The nanobody in this post covers a patch made mostly of β-strands on a LytTR family DNA-binding domain from Eubacteriales. Aromatic and aliphatic side chains share this surface with charged residues and a few loops.

Target sequence: MEKFAVKTKNKVYVVKFKDVVFFEKDLRKIIIHMKTGNIEFYGRFTELKPHLDERFLYCHRSYIINMDEIIVMGDGKIYVSSNDCIFFGRETYRKARKKFLRYLSKKFGKII

Starting nanobody: QVQLQESGGGLVQPGGSLRLSCSASGSTFIPPLMGWYRQALGKQRELVANINAFGLINYIDSVKGRFTISRDNAKNMVYLQMNSLKPEDTAVYFCNAQIERRRGAGRPEDYWGQGTQVTVSS

Computed backbone of the complex, before any changes:
Amino acid sequence: MEKFAVKTKNKVYVVKFKDVVFFEKDLRKIIIHMKTGNIEFYGRFTELKPHLDERFLYCHRSYIINMDEIIVMGDGKIYVSSNDCIFFGRETYRKARKKFLRYLSKKFGKII
Amino acid sequence: QVQLQESGGGLVQPGGSLRLSCSASGSTFIPPLMGWYRQALGKQRELVANINAFGLINYIDSVKGRFTISRDNAKNMVYLQMNSLKPEDTAVYFCNAQIERRRGAGRPEDYWGQGTQVTVSS
Repeated sequence: MEKFAVKTKNKVYVVKFKDVVFFEKDLRKIIIHMKTGNIEFYGRFTELKPHLDERFLYCHRSYIINMDEIIVMGDGKIYVSSNDCIFFGRETYRKARKKFLRYLSKKFGKII
Repeated sequence: QVQLQESGGGLVQPGGSLRLSCSASGSTFIPPLMGWYRQALGKQRELVANINAFGLINYIDSVKGRFTISRDNAKNMVYLQMNSLKPEDTAVYFCNAQIERRRGAGRPEDYWGQGTQVTVSS
């Protein structure tokens, strides 16, 4: 099923992939930026990745982005459905853009 | 260096209108997000409305239908039209812009104006 569980100090969350906009690494915490509100927990992306599917873009050590929630990618920036914006250096952006276009090609067949 | 300058605050009767304006100078980039926050006496600063570079808008529930945010990307301006003002709208209103720094990966940094007082009183 397209979800995973996360345990914090006082709660257990069941997180559906469709509700995730992006993951952010902030020091020792992972922030799950969700349409329904944010969840923070201690963890590493290496522990999170095995639970995720192909919709998630692994573009930077601090960011994992749900490609189904990307609205615009351009000029070194990724705009997501939550009005958040994430920007990257030139090389990281170029790699992220290539991966995103490949994902769109698989999902839609053609890009107009 | 980036500077935000607000204008348009003042004293108005309940039911009245005000239009706030804010300019963002000192940046060569269009801010990914601009918006308005307010802080009433003794309360925490709260979001009122924001608008991203392609026009996606958010409002808090208490202002929906009364306030309208807009932006002019060519001038890096953001506006807040406030109609049907109530005494509970009394606060200092702060312009906010998220502006990127082109060094490595990250989220844009928040910049704040000095604030403009809005007072709704009979």

Both chains are numbered sequentially, with no antibody numbering scheme. At the start, CDR1 and CDR2 gather around the target's Y79, while CDR3 runs along target residues C85 to F88 and reaches F22 and Y63. Each round edits the parent sequence, meaning the best design so far. All structures and changes in binding are computed, and none has been checked by experiment.

## Round 1: R101G+G106S

With R101G+G106S in CDR3, predicted affinity is lower, and the parent sequence stays. The variant has no reliable placement on the target. Binder R101 had no steady contact, but G106 made a backbone hydrogen bond with target F87. Serine may fit poorly there, or glycine at 101 may loosen the loop.

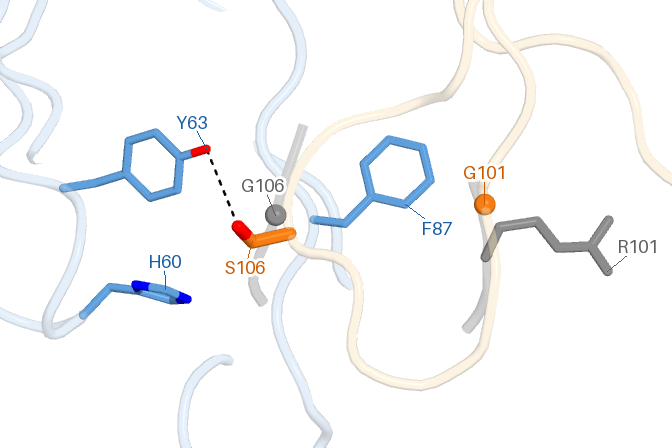
R101G and G106S near target H60, Y63 and F87, with old side chains in gray, new ones in orange and target residues in blue. Dashes in these pictures mark polar contacts in a single prediction; the discussion ignores those that don't recur across predictions.

## Round 2: F54N+L56F

The CDR2 pair F54N+L56F lowers predicted affinity and is dropped. Binder F54 rested against target I71, V72 and Y79, and L56 against target N83, but the variant's position is uncertain. A small, polar asparagine probably covers that greasy patch poorly, though the bulkier ring at 56 could also be responsible.

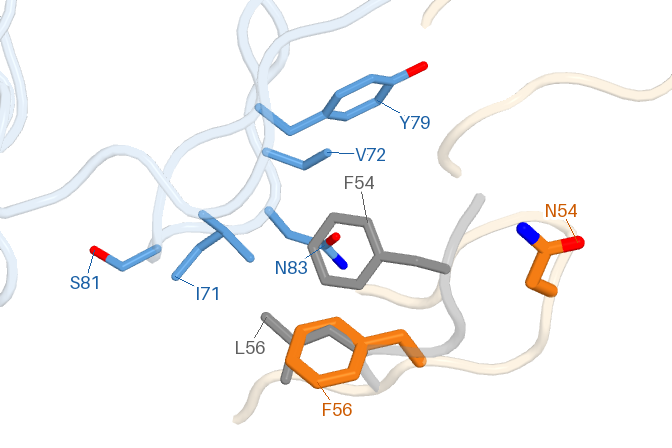
F54N and L56F with target I71, V72, Y79, S81 and N83.

## Round 3: F54Y

F54Y leaves predicted affinity about the same, so the parent sequence is kept. The ring still meets target V72 and Y79, gives up I71, and hydrogen bonds to target D75 through its new hydroxyl. Elsewhere, binder N52, L56 and N58 find new contacts, while others disappear, including the salt bridge from binder E100 to target K77. The gains and losses may simply cancel.

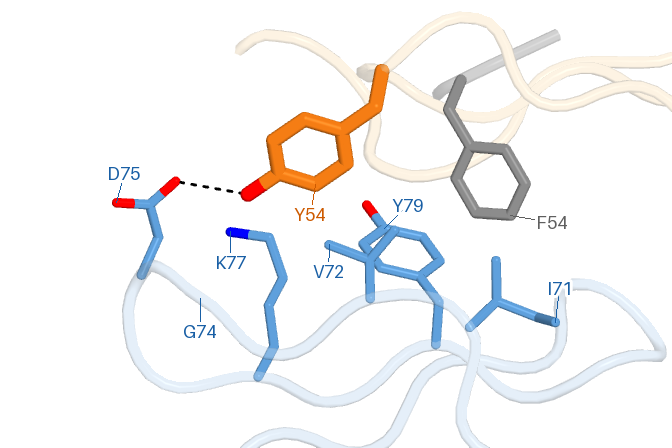
F54Y among target I71, V72, G74, D75, K77 and Y79.

## Round 4: R101T

Predicted affinity is higher with R101T, which joins the parent sequence. Neither arginine nor threonine holds a steady contact from this CDR3 position, and the only other change is that binder L56 leaves target N83. The contacts do not explain the gain, though an effect on loop shape is possible.

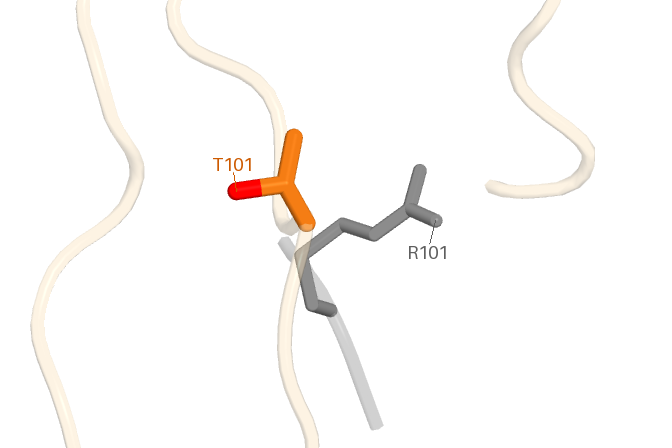
R101T, with no target residue close enough to draw.

## Round 5: R107L

R107L gives lower predicted affinity and is set aside. In CDR3, binder R107 lay against target F22 and Y63 and formed salt bridges with target E24 and D84. Leucine offers a hydrophobic surface but no charge, and the complex can no longer be modelled with confidence. That leaves open whether charge or shape is the problem.

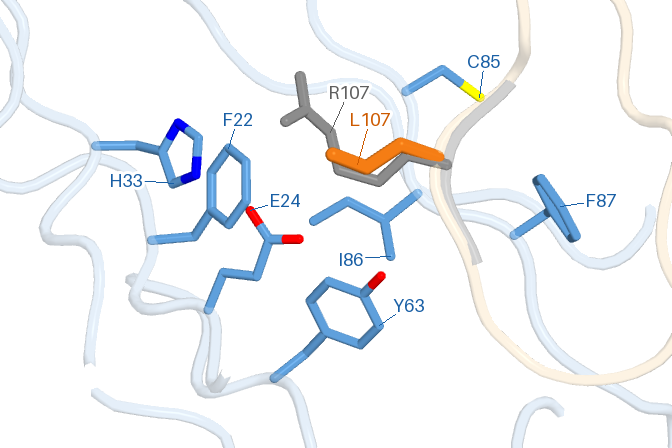
R107L beside target F22, E24, H33, Y63 and C85 to F87.

## Round 6: L33I+P108T

L33I+P108T raises predicted affinity by a large margin, and both edits carry forward. In CDR1, L33 only grazed target N83, whereas I33 sits against target Y79. In CDR3, T108 keeps proline's contacts with target C85 and F87 and adds hydrogen bonds to the C85 backbone, from both its own backbone and its side chain.

Proline has neither a backbone NH nor a hydroxyl, so threonine plausibly pairs better with this strand. Binder N52 also gains target Y79, and F54 trades target I71 for G74 and D75. The credit cannot be divided between the edits.

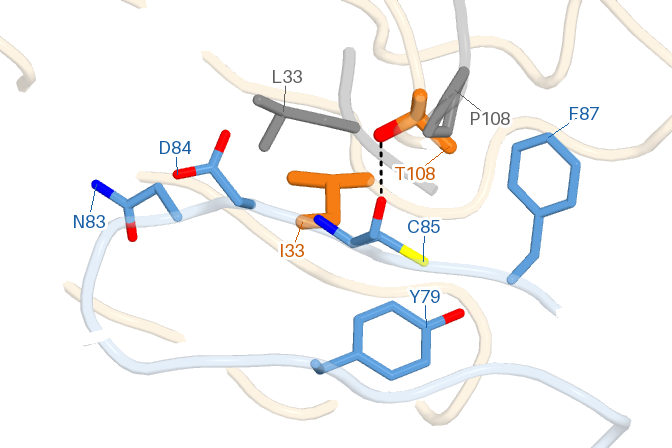
L33I and P108T with target Y79, N83, D84, C85 and F87.

## Round 7: P32A+N50S+G104M

P32A+N50S+G104M brings higher predicted affinity and becomes the parent sequence. A32 in CDR1 keeps proline's contacts with target K77, Y79 and C85, and S50 in CDR2 keeps the hydrogen bond to target N83. In CDR3, G104 only brushed the target, while M104 makes a backbone hydrogen bond with target G89.

Binder I33 now also reaches target N83 and D84, and framework Y37 hydrogen bonds to N83, although binder R102 and T108 lose target F87. The nanobody may be seated better overall, but no single edit can claim that.

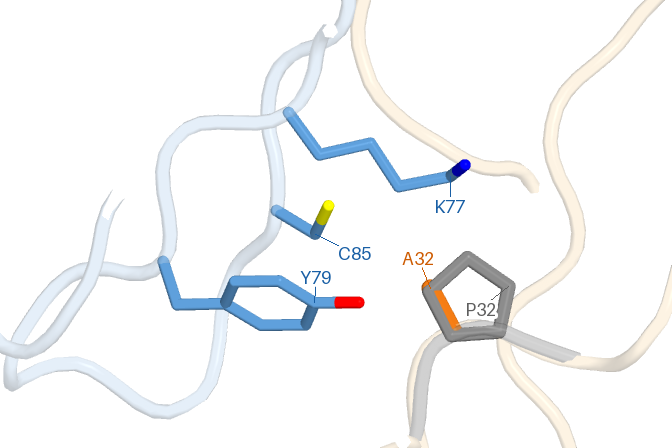
P32A next to target K77, Y79 and C85.

## Round 8: N52D+T108E

Predicted affinity is far lower for N52D+T108E, so neither edit is kept. Binder N52 leaned on target Y79 and T108 bonded to the target's C85 backbone, but the variant finds no dependable binding mode. Both edits add negative charge near a surface that includes target D84. Glutamate also cannot donate the hydrogen bond that threonine's hydroxyl can, a plausible further cost.

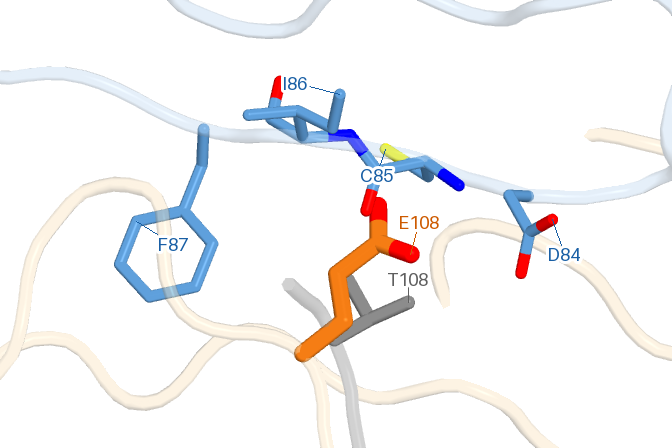
T108E, laid onto the parent sequence's pose, with target D84 to F87.

## Round 9: T101F+T108V

T101F+T108V sends predicted affinity far lower, and the parent sequence stands. No trustworthy complex emerges. Valine has threonine's shape without its hydroxyl, which suggests that the side-chain bond to target C85 matters. However, binder T101 only skimmed target F87, and a large ring in its place could disturb CDR3 too.

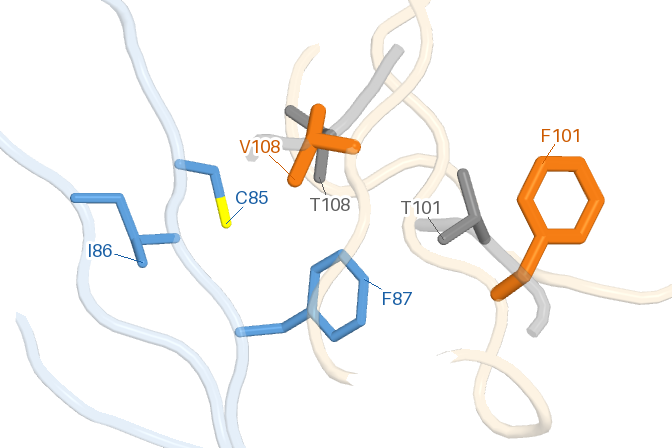
T101F and T108V, laid onto the parent sequence's pose, with target C85, I86 and F87.

## Round 10: I33R+R103K+G106S

With I33R+R103K+G106S, predicted affinity falls sharply, and the edits are discarded. The variant's placement is unresolved. Binder I33 nestled against target Y79, N83 and D84, where a long, charged arginine may not fit. R103 had little contact to lose, while G106S again alters the residue paired with target F87, though still not on its own.

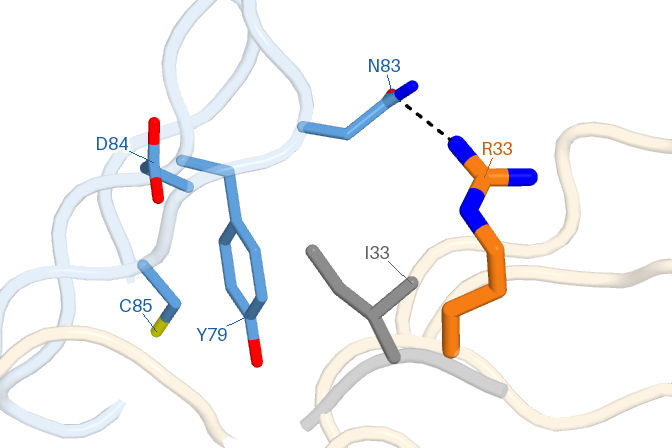
I33R facing target Y79, N83, D84 and C85.

## Round 11: S50Q+F54R+T101K

S50Q+F54R+T101K also has much lower predicted affinity and goes no further. Binder S50 hydrogen bonded to target N83, F54 covered target V72, G74, D75 and Y79, and T101 was peripheral. With no clear docking for the variant, the cause is a guess: arginine may be a poor substitute for the flat ring, or glutamine too long at 50.

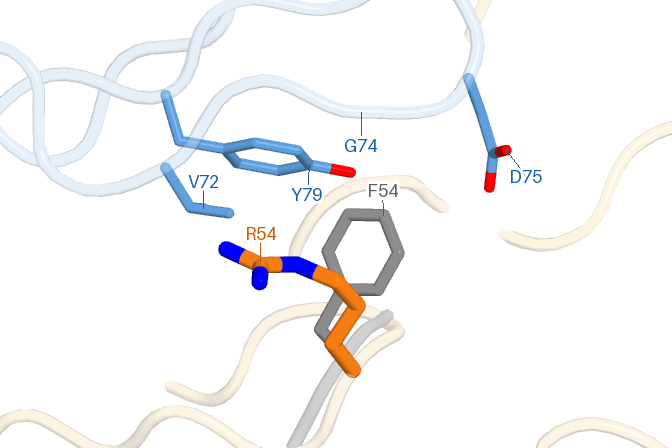
F54R, laid onto the parent sequence's pose, with target V72, G74, D75 and Y79.

## Round 12: S50G+A105L+T108R

For S50G+A105L+T108R, predicted affinity is far lower, leaving the parent sequence in place. The modelled complex is unreliable. The edits remove the hydroxyls that bonded to target N83 and C85, and enlarge a small residue tucked against target H60 and F88. Lost hydrogen bonds, crowding or both could be at work.

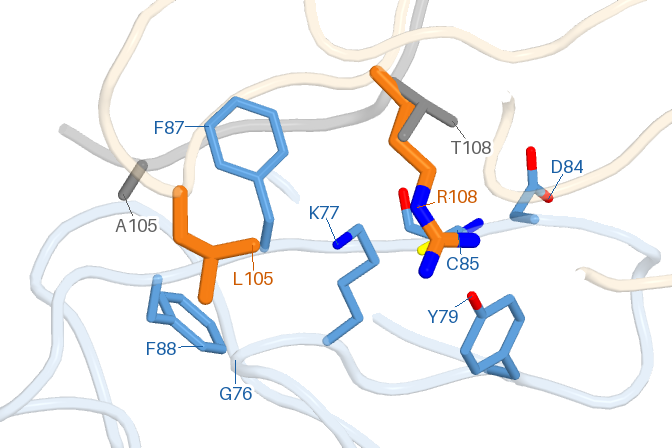
A105L and T108R, laid onto the parent sequence's pose, near target K77, Y79, D84, C85, F87 and F88.

## Round 13: I33N+E100M

I33N+E100M lowers predicted affinity greatly and is not adopted. This time the contacts can be compared. Binder N33 hydrogen bonds to target N83 but gives up isoleucine's fit against Y79 and D84. In CDR3, M100 still touches target K77 and F87 but cannot form glutamate's salt bridge to K77.

Binder T108 regains target F87, and L56 loses target V72. The new contacts apparently fail to repay the lost packing and charge pairing, though the two edits cannot be separated.

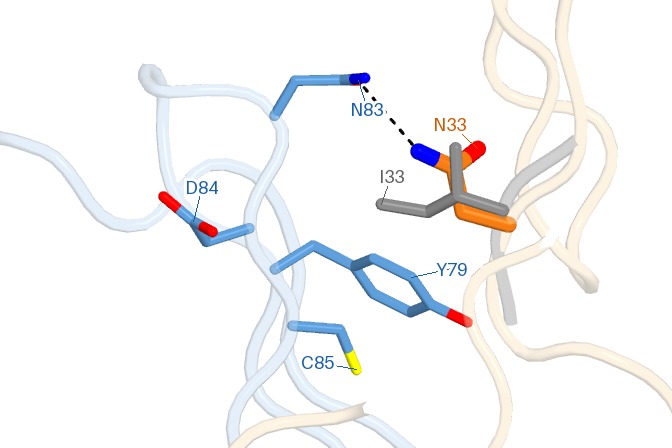
I33N with target Y79, N83, D84 and C85.

## Round 14: F54Y+R107I

Predicted affinity is higher with F54Y+R107I, and the pair enters the parent sequence. Binder Y54 stays against target V72, G74 and Y79, adding hydrogen bonds to D75 and the G74 backbone. I107 keeps target F22 and Y63 but sheds arginine's salt bridges to E24 and D84, its contact with target H33 and its hydrogen bond to Y63.

Those salt bridges are therefore dispensable in this model, and lost charge alone seems an unlikely explanation for round 5. Isoleucine's branching may suit the site better than leucine's, or the intervening edits may matter. F54Y alone was neutral in an earlier background, so neither edit gets sole credit.

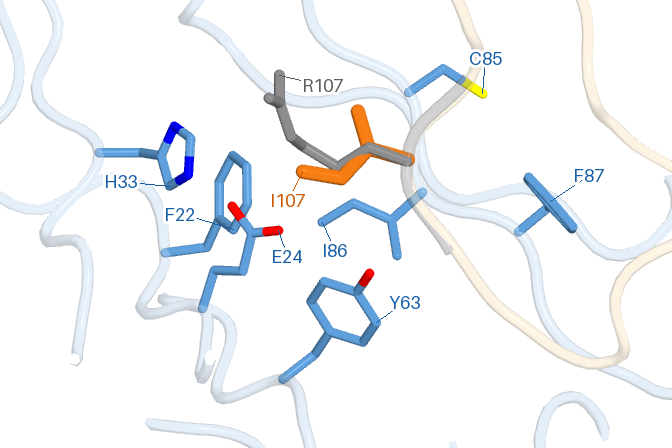
R107I beside target F22, E24, H33, Y63 and C85 to F87.

## Round 15: E100H+R103Y+G106R

The CDR3 combination E100H+R103Y+G106R yields far lower predicted affinity and is rejected. Its position on the target is poorly defined. Histidine removes the negative charge that paired with target K77, and arginine adds bulk where binder G106 met the F87 backbone. Either seems a likelier cause than the edit at 103, which had only slight contact with target F87.

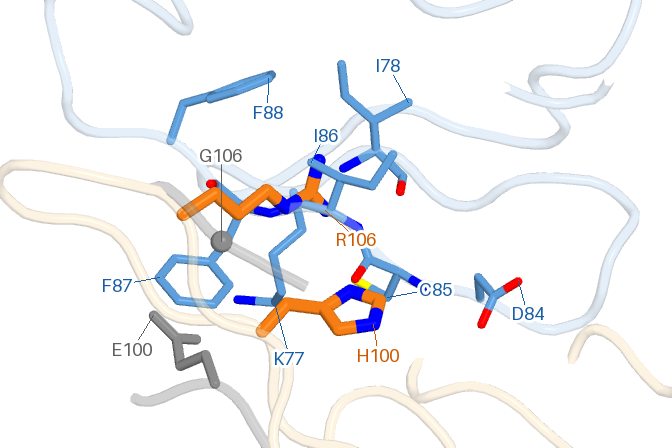
E100H and G106R, laid onto the parent sequence's pose, with target K77, I78 and D84 to F88.

## Round 16: Q98H+R103M

Q98H+R103M leaves predicted affinity much lower, and the parent sequence is unchanged. In CDR3, binder Q98 hydrogen bonded to the backbone of target N83, and a rigid histidine ring may not reproduce that reach. The variant cannot be placed with confidence, and an indirect role for the lightly engaged R103 remains possible.

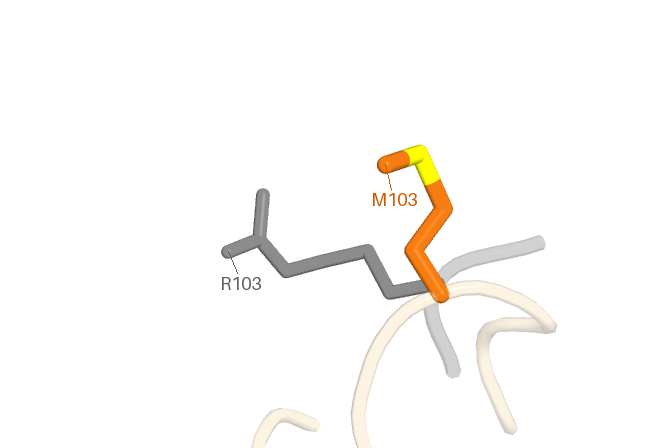
R103M, laid onto the parent sequence's pose, with no target residue close enough to draw.

## What this target favors

The best design comes from round 14 and carries P32A+L33I+N50S+F54Y+R101T+G104M+R107I+P108T. Its interface is modelled with confidence, and its predicted affinity is far higher than at the start.

Final nanobody: QVQLQESGGGLVQPGGSLRLSCSASGSTFIPAIMGWYRQALGKQRELVASINAYGLINYIDSVKGRFTISRDNAKNMVYLQMNSLKPEDTAVYFCNAQIETRRMAGITEDYWGQGTQVTVSS

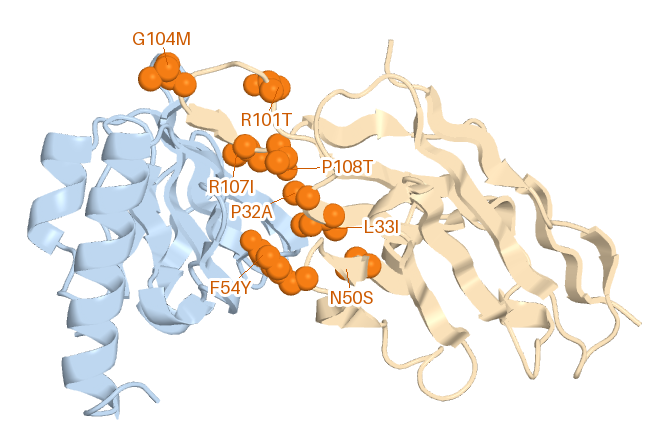
The final complex, with the target in pale blue, the binder in pale orange and the side chains that differ from the start as orange spheres.

The predictions favor a CDR3 that follows the target's backbone, with binder T108, G106 and M104 hydrogen bonding to target C85, F87 and G89. Threonine at 108 adds a hydroxyl bond, and small residues appear to suit 105 and 106. Binder 107 needs to cover target F22 and Y63, which arginine and isoleucine both do, while glutamate at 100 complements target K77.

Around target Y79, the predictions favor compact nonpolar residues at binder 32 and 33 and an aromatic ring at 54, where tyrosine can also bond to target G74 and D75. Target N83 takes polar partners in binder Y37, S50 and Q98.

The changes to avoid are polar or charged replacements at binder 33, loss of the ring at 54, the acid at 100 or the hydroxyl at 108, and added bulk at 105 or 106. Each appears only in combination with other edits, so these warnings are inferences. Leucine at 107 is the one edit that lowers predicted affinity when tried alone.